# An antibody Fv against a Rhizopus APSES-type protein

The binder covers a surface of strands, flanking helical segments and loops on an HTH APSES-type domain-containing protein from Rhizopus. The patch is rich in acidic and other polar side chains, with small hydrophobic ones among them.

Target sequence: MDLNHSRPSLNVVDWEHENTACYQIEARDICVSRRQDNDMVNCTKLLNLAGLSRTRREAILNDEGHRVVARVGSMALKGVWLPLDRAKYLAETYGLTDLLYPLLVNDPSNFLSSQSN

Starting antibody Fv: VH: QVQLVQSGAEVKKPGASVKVSCRASGYTSTKSLSSWVRQAPGQGLEWMGWINLGSGRTDYSQKLQGRVTMTTDTSTNTVYMELRTLQSDDTAVYYCARRIKNEDSKDPRHIKLVWGQGTTVTVSS VL: DVVMTQSPLSLPVTLGQPASISCRSSQSLLYSEDDMRLNWFQQGPGQSPRRLIYKASNRLSGVPDRFSGSGSGTDFTLKISRVEAEDVGVYYCMQTLQFSRTFGGGTKVEIK

A model of the two together, with the target as the first chain:
Amino acid sequence: MDLNHSRPSLNVVDWEHENTACYQIEARDICVSRRQDNDMVNCTKLLNLAGLSRTRREAILNDEGHRVVARVGSMALKGVWLPLDRAKYLAETYGLTDLLYPLLVNDPSNFLSSQSN
Amino acid sequence: QVQLVQSGAEVKKPGASVKVSCRASGYTSTKSLSSWVRQAPGQGLEWMGWINLGSGRTDYSQKLQGRVTMTTDTSTNTVYMELRTLQSDDTAVYYCARRIKNEDSKDPRHIKLVWGQGTTVTVSS
Amino acid sequence: DVVMTQSPLSLPVTLGQPASISCRSSQSLLYSEDDMRLNWFQQGPGQSPRRLIYKASNRLSGVPDRFSGSGSGTDFTLKISRVEAEDVGVYYCMQTLQFSRTFGGGTKVEIK
């Protein structure tokens, strides 16, 4: 039980294939990422973090109109990416808002400075 | 073919600021990550930070946070790096670099990192 | 920050002979699966740096096949199978696991 576990730290990772950096949080051994260039969020990973089955995740993601599928690169970055407002909605729906807060704020970089010091 | 041309050498006094430009020619993509690296005389390379050209978002090295600002002017395809409160140990050659992704190529061997010629900044009293 | 340690600092070699450069990181550079976040750069005298190797072992297009990278986790090696005069310069490893990239201290390759 990780009741005393500190808030997951925010990192920046490179996604060379997509020529962008991403903000990233690892929680419960799952990495959830947000592209810096367009603010899209890997919602395959977000729903996996929520503990949903593959079938439920696919059903939810297939209903999204503005989805982009990444099939190449590191496993942590593959999946279905959605606009930030849709990712916030899913995070709220599945109780992940507090866990993913540093990733989903307007400017995540404020949490990088806090952790670096 | 992409070339990066940097502004000329500068001599500054301690406490001043310097702003180095890096203009790209031959490639016009706004979906590019631009980096700055410096090298003090006789020393190794030091990464300073990067800017996402499409969004204007930046990430800076912890050492330089608060003293460095990177910006872009998309109309001139130019990236700027400004370093404030200069000290003598900021004397270095400053390089810009830009990552160029080939078209729809899925071959990562063709992702190129193009470098500018370097800009010498000398900080002396 | 991830600390990158290179050895040797200076490597005099005879033309046509092999060269081997070591790089060690203070933590594993494995990001995901086989995505090892280690690059190698070459900087000739008076020149801008040039990337040779990505993901520890993959040569970029246009890099001569006498250059090869190996290693995983925290220990990495760049090898030049037969040193040529144009290979003179300083070689750097760089980790890209963290956004705050860090370079090794450099290994100066020179012809003796």

All structures and binding effects here come from computational prediction, not from laboratory measurement. Residues are numbered sequentially along each chain, not by an antibody scheme. Each variant is made from the template, meaning the best design so far.

At the start, CDR-H2 lies against target Q36, D37 and D39, CDR-H3 against the stretch from D14 to N19, and CDR-L1 against V13, Q24 and S74 to A76. Target D14 forms salt bridges with both heavy-chain R99 and light-chain R101.

## The target strands and the loops facing them

Variant 1 makes two light-chain edits, S to R at position 32 and F to Q at position 99. Computed binding goes down sharply. In the template, light-chain S32 grazes target S74, M75 and A76, while light-chain F99 rests on target V12. The variant cannot be placed reliably on the target. Arginine may crowd its site, or glutamine may cover valine poorly, but the effects cannot be separated.

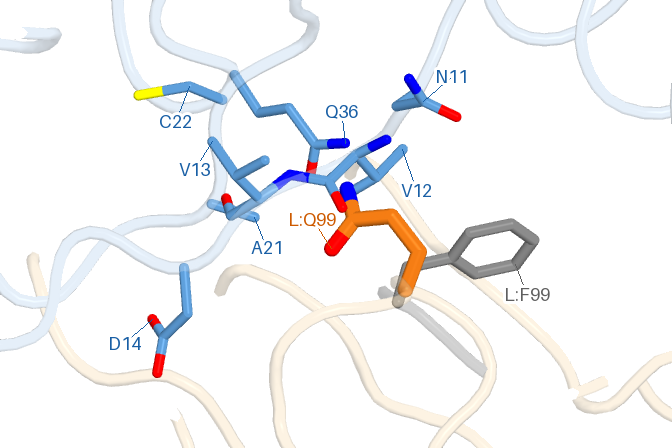
Light-chain F to Q at position 99, overlaid on the template's pose near target V12, D14 and A21, with the old side chain gray, the new one orange and target residues blue. Here and below, any dashes link polar atoms that lie close in one sampled model; the discussion ignores those that don't recur across predictions.

Variant 2 pairs heavy-chain L to E at position 33 with light-chain Y to T at position 31, and computed binding falls steeply. The leucine lightly touches target D14, N19 and A21. The tyrosine lies against target V13, Q24, S74 and A76 and hydrogen-bonds to Q24. No dependable complex emerges, perhaps because glutamate brings like charge near D14, or because threonine cannot span the ring's footprint.

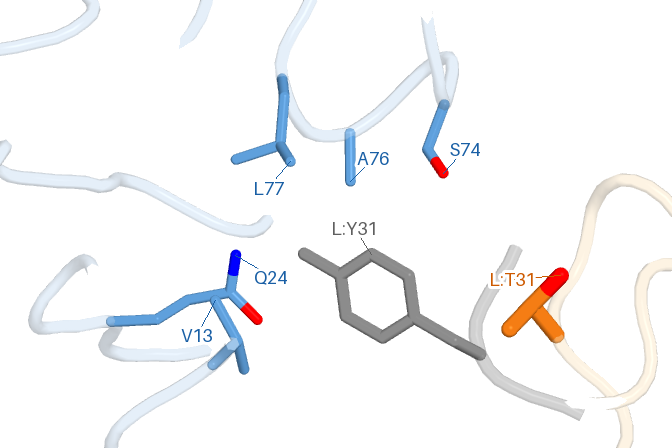
Light-chain Y to T at position 31, overlaid on the template's pose beside target V13, Q24, S74 and A76.

Variant 3 changes heavy-chain K to P at position 31 and R to P at position 57. Computed binding drops far below the template's, and the binding mode becomes uncertain. The lysine's backbone hydrogen-bonds to target N19. The arginine lies against target Y23, bonds to the Q36 backbone and forms a salt bridge with D39. Proline offers neither charge nor a backbone NH, and could distort either loop.

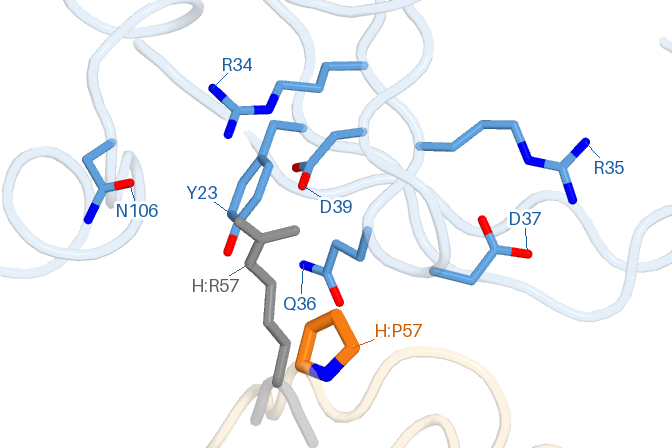
Heavy-chain R to P at position 57, overlaid on the template's pose near target Y23, Q36 and D39.

With heavy-chain L to G at position 33 alone, variant 4 sends computed binding sharply down. The leucine's faint contacts with target D14, N19 and A21 do not explain why no reliable complex remains. It may support the shape of CDR-H1, which flexible glycine would loosen.

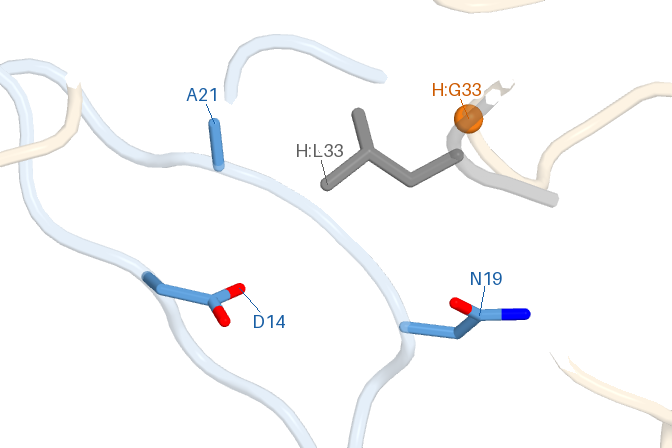
Heavy-chain L to G at position 33, overlaid on the template's pose beside target D14, N19 and A21.

Variant 5 combines heavy-chain N to D at position 52 and R to Y at position 99. Computed binding goes down greatly, leaving no trustworthy pose. The asparagine hydrogen-bonds to target T20 and touches D37. The arginine pairs with target D14, touches E16 and bonds to N19. Both edits make the binder more negative opposite acidic residues, a plausible cause.

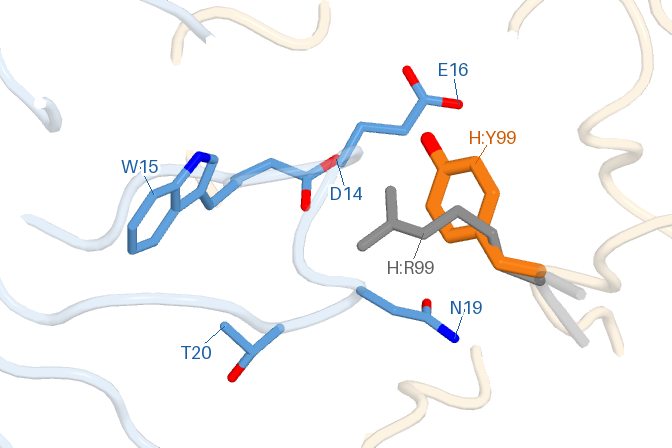
Heavy-chain R to Y at position 99, overlaid on the template's pose near target D14, E16 and N19.

## The flanks near target H17 and S74

Variant 6 carries heavy-chain K to Y at position 106 and light-chain F to A at position 99. The drop in computed binding is large, and the new contacts cannot be read reliably. The lysine only brushes target H17, whereas the phenylalanine covers target V12. Losing that cover, as in variant 1, is a possible explanation.

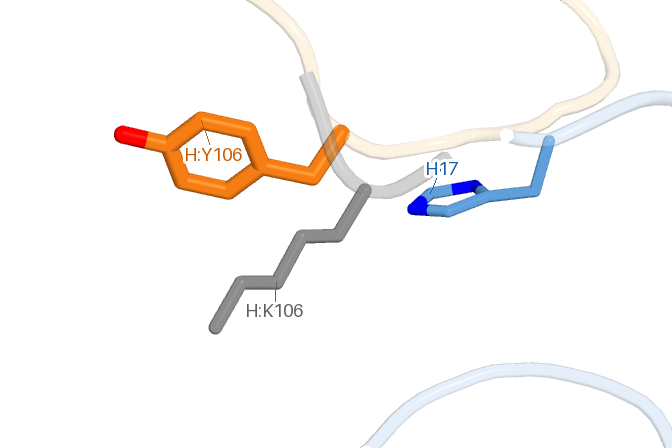
Heavy-chain K to Y at position 106, overlaid on the template's pose beside target H17.

In variant 7, light-chain D to I at position 35 takes computed binding far down. The aspartate scarcely reaches target S74, so its contacts do not account for the loss of a well-defined complex. A branched hydrophobic residue might disturb CDR-L1.

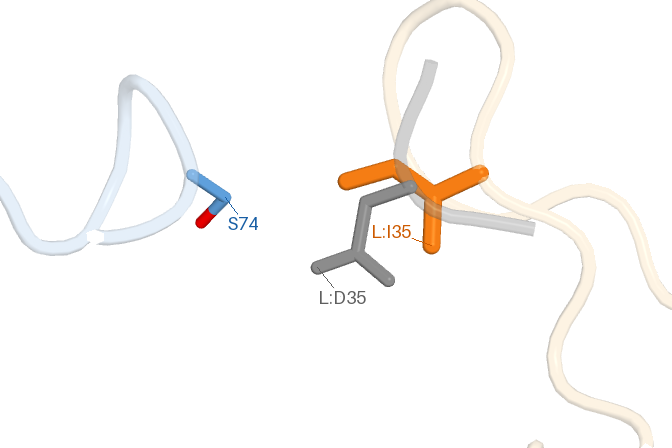
Light-chain D to I at position 35, with target S74.

Variant 8, heavy-chain S to N at position 32, leaves computed binding about level. Both small polar residues just graze target N19, and the starting design remains the template.

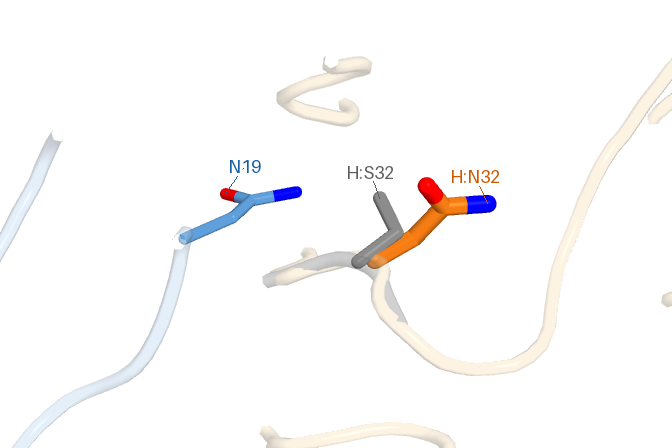
Heavy-chain S to N at position 32, with target N19.

Variant 9 changes light-chain S to D at position 32, and computed binding goes up. Where serine made glancing contact, aspartate sits against target S74 and M75 and hydrogen-bonds to the backbone of M75 and A76. These two residues begin a helical segment, where free backbone NH groups would suit a carboxylate far better than the arginine of variant 1. The edit is carried forward.

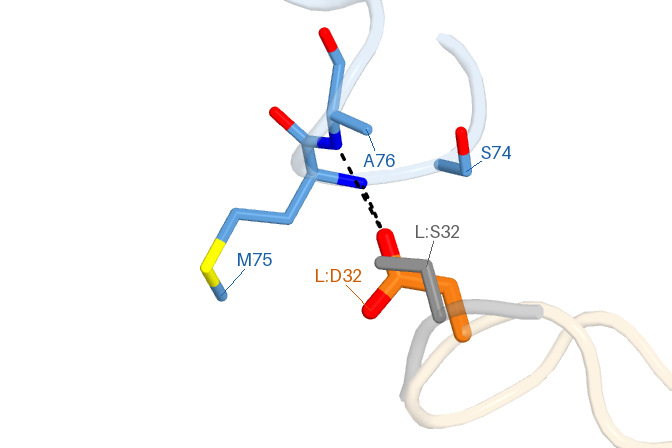
Light-chain S to D at position 32, with target S74, M75 and A76.

## Around target D14 and D37

Variant 10 joins heavy-chain S to L at position 55 with light-chain R to F at position 37. Computed binding goes down heavily against the new template. Leucine touches target D37, N38 and D39 but loses serine's hydrogen bond to the Q36 backbone, and heavy-chain R57 loses its own bond there. Phenylalanine hardly reaches target D14, whose backbone the arginine bound. Nonpolar contact seems a poor replacement for these bonds.

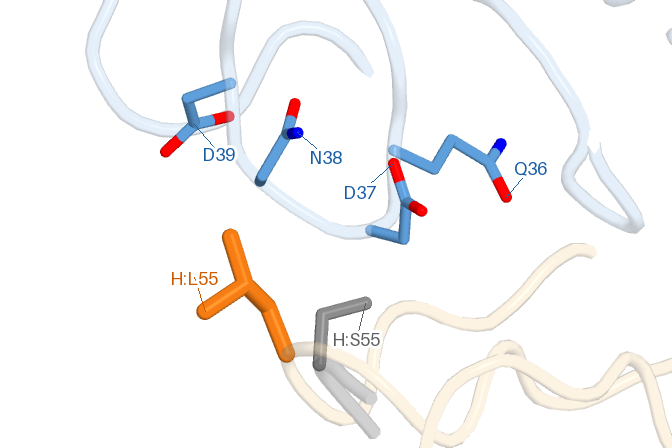
Heavy-chain S to L at position 55, with target Q36 to D39.

Variant 11 makes heavy-chain R to D at position 99 and light-chain Y to R at position 31. Computed binding plunges, and no credible pose is found. The first edit replaces the salt bridge to target D14 with likely repulsion, and the second removes the ring lying over target V13, S74 and A76. Either could be responsible.

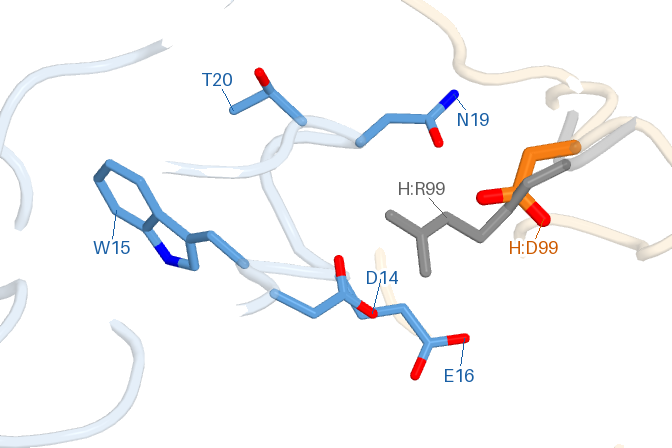
Heavy-chain R to D at position 99, overlaid on the template's pose near target D14, E16 and N19.

## CDR-H3 and the surrounding rim

In variant 12, heavy-chain S to G at position 32 accompanies heavy-chain K to Y at position 106. Computed binding rises, and both edits enter the template. Glycine, like serine, merely skims target N19, but tyrosine now lies against target H17. Heavy-chain L33 gains contact with target A21, although heavy-chain K31 loses its bond to N19. Contact between the two rings may help, but it is not isolated from the glycine's effect. Since the tyrosine is tolerated here, the loss of light-chain F99 becomes the likelier problem in variant 6.

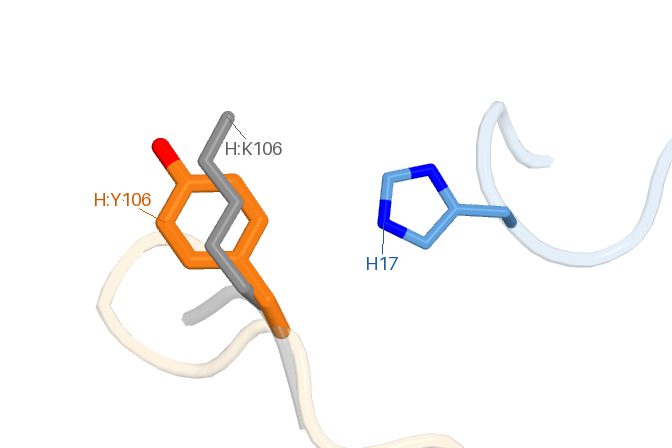
Heavy-chain K to Y at position 106, with target H17.

Variant 13 has heavy-chain N to D at position 102 and light-chain D to G at position 34. Computed binding hardly moves. Neither position touches the target consistently before or after, and neither edit is kept.

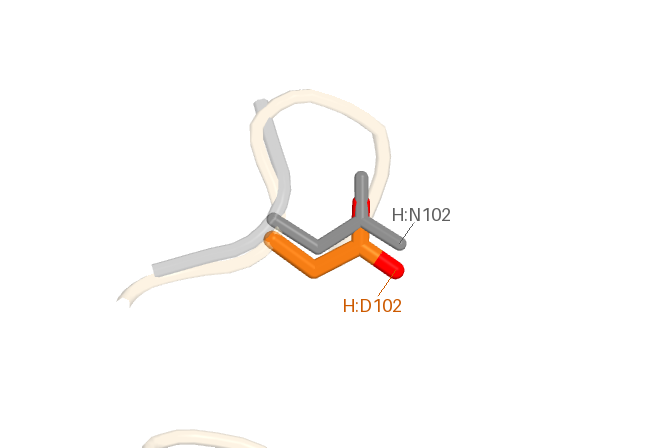
Heavy-chain N to D at position 102, with no target residue near enough to draw.

Variant 14 changes heavy-chain G to P at position 54 and P to L at position 108. Computed binding goes up, making this the template. Proline settles against target D37, which glycine only grazed, and leucine reaches target E16 and H17 from a position that had no steady contact. Hydrogen bonds also appear from heavy-chain N52 to target Q36 and from the heavy-chain Y106 backbone to target H17. Both edits appear to fill unused space, though their shares are unknown.

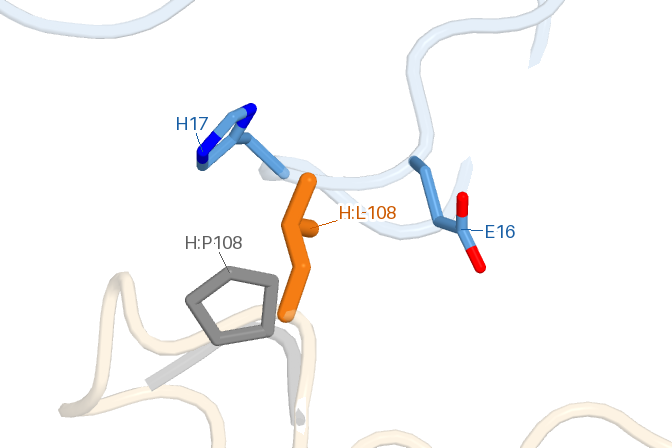
Heavy-chain P to L at position 108, with target E16 and H17.

## CDR-L1 and CDR-H2

Variant 15, light-chain Q to K at position 27, leaves computed binding essentially unchanged. Neither side chain holds a contact with the target, and the template stands.

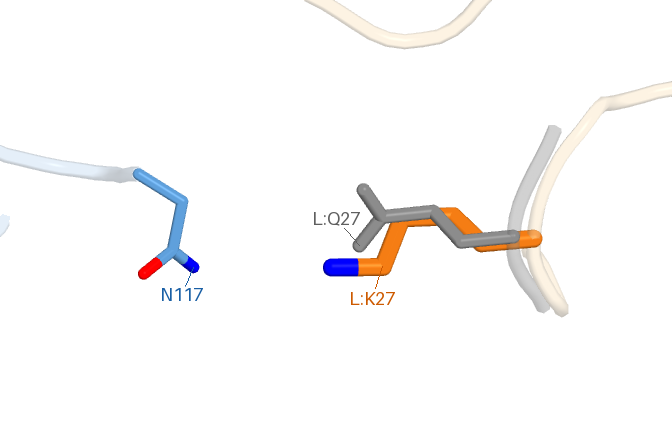
Light-chain Q to K at position 27, with target N117.

After heavy-chain D to I at position 59 in variant 16, computed binding stays about the same. Isoleucine keeps the contact with target V12 but cannot hydrogen-bond to Q36, which bonds to heavy-chain W50 instead. Light-chain R101 loses its salt bridge to target D14, while heavy-chain R99 gains one to target E16. These exchanges may cancel out, and the edit is not retained.

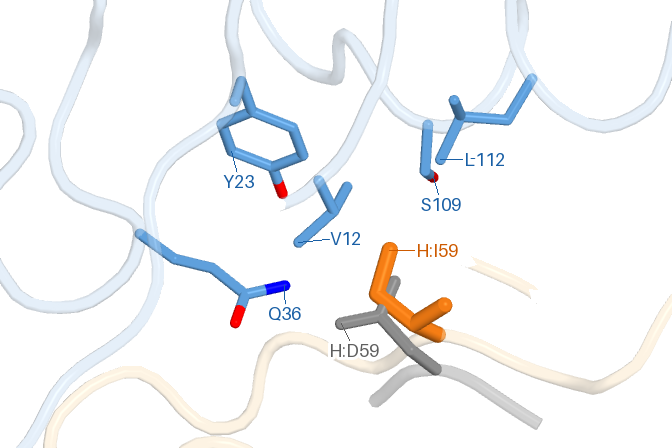
Heavy-chain D to I at position 59, with target V12, Y23 and Q36.

Variant 17 changes light-chain Y to L at position 31, and computed binding holds roughly steady. Leucine touches only target S74, giving up tyrosine's other contacts and its bond to Q24. That bond therefore seems dispensable in this template, where a sizeable hydrophobic residue may suffice. The template keeps its tyrosine.

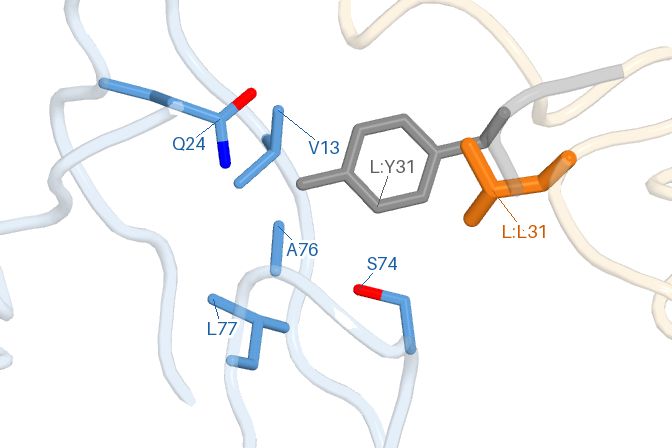
Light-chain Y to L at position 31, with target V13, Q24, S74 and A76.

## The interface as a whole

The best design is variant 14, whose computed binding is far above that of the start. It carries light-chain D32 and heavy-chain G32, P54, Y106 and L108, and its interface is predicted with confidence.

Final sequence: VH: QVQLVQSGAEVKKPGASVKVSCRASGYTSTKGLSSWVRQAPGQGLEWMGWINLPSGRTDYSQKLQGRVTMTTDTSTNTVYMELRTLQSDDTAVYYCARRIKNEDSYDLRHIKLVWGQGTTVTVSS VL: DVVMTQSPLSLPVTLGQPASISCRSSQSLLYDEDDMRLNWFQQGPGQSPRRLIYKASNRLSGVPDRFSGSGSGTDFTLKISRVEAEDVGVYYCMQTLQFSRTFGGGTKVEIK

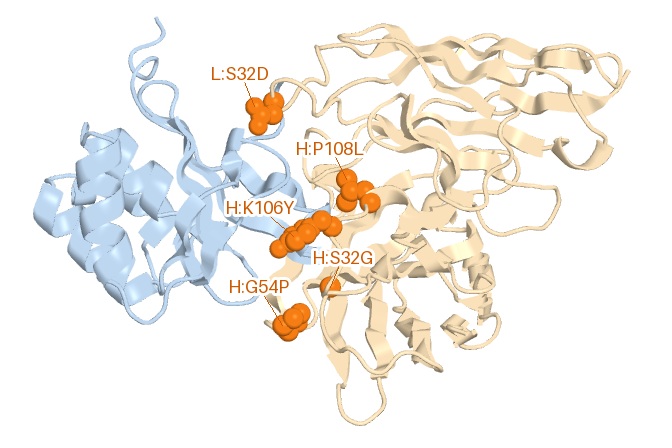
The final complex, with the target pale blue, the binder pale orange and side chains that differ from the start as orange spheres.

The predictions favor positive charge opposite the target's acids: heavy-chain R99 and light-chain R101 at D14, light-chain R51 at E16, and heavy-chain R57 at D39. They also favor keeping the hydrogen bonds of light-chain R37 and of the small polar heavy-chain N52 and S55, along with hydrophobic bulk at light-chain positions 31 and 99. These preferences rest largely on modelled contacts and paired edits.

At the rim, the clearest predicted gain is an aspartate at light-chain position 32, facing the backbone of target M75 and A76. Aromatic or aliphatic side chains at heavy-chain positions 106 and 108, around target H17, and proline at heavy-chain position 54, against target D37, accompany further gains. The predictions disfavor removing heavy-chain L33 or making light-chain D35 hydrophobic, despite their slight initial contacts. Less directly, they argue against adding acids beside target D14 or D37 and against trading hydrogen bonds to the target backbone for nonpolar bulk.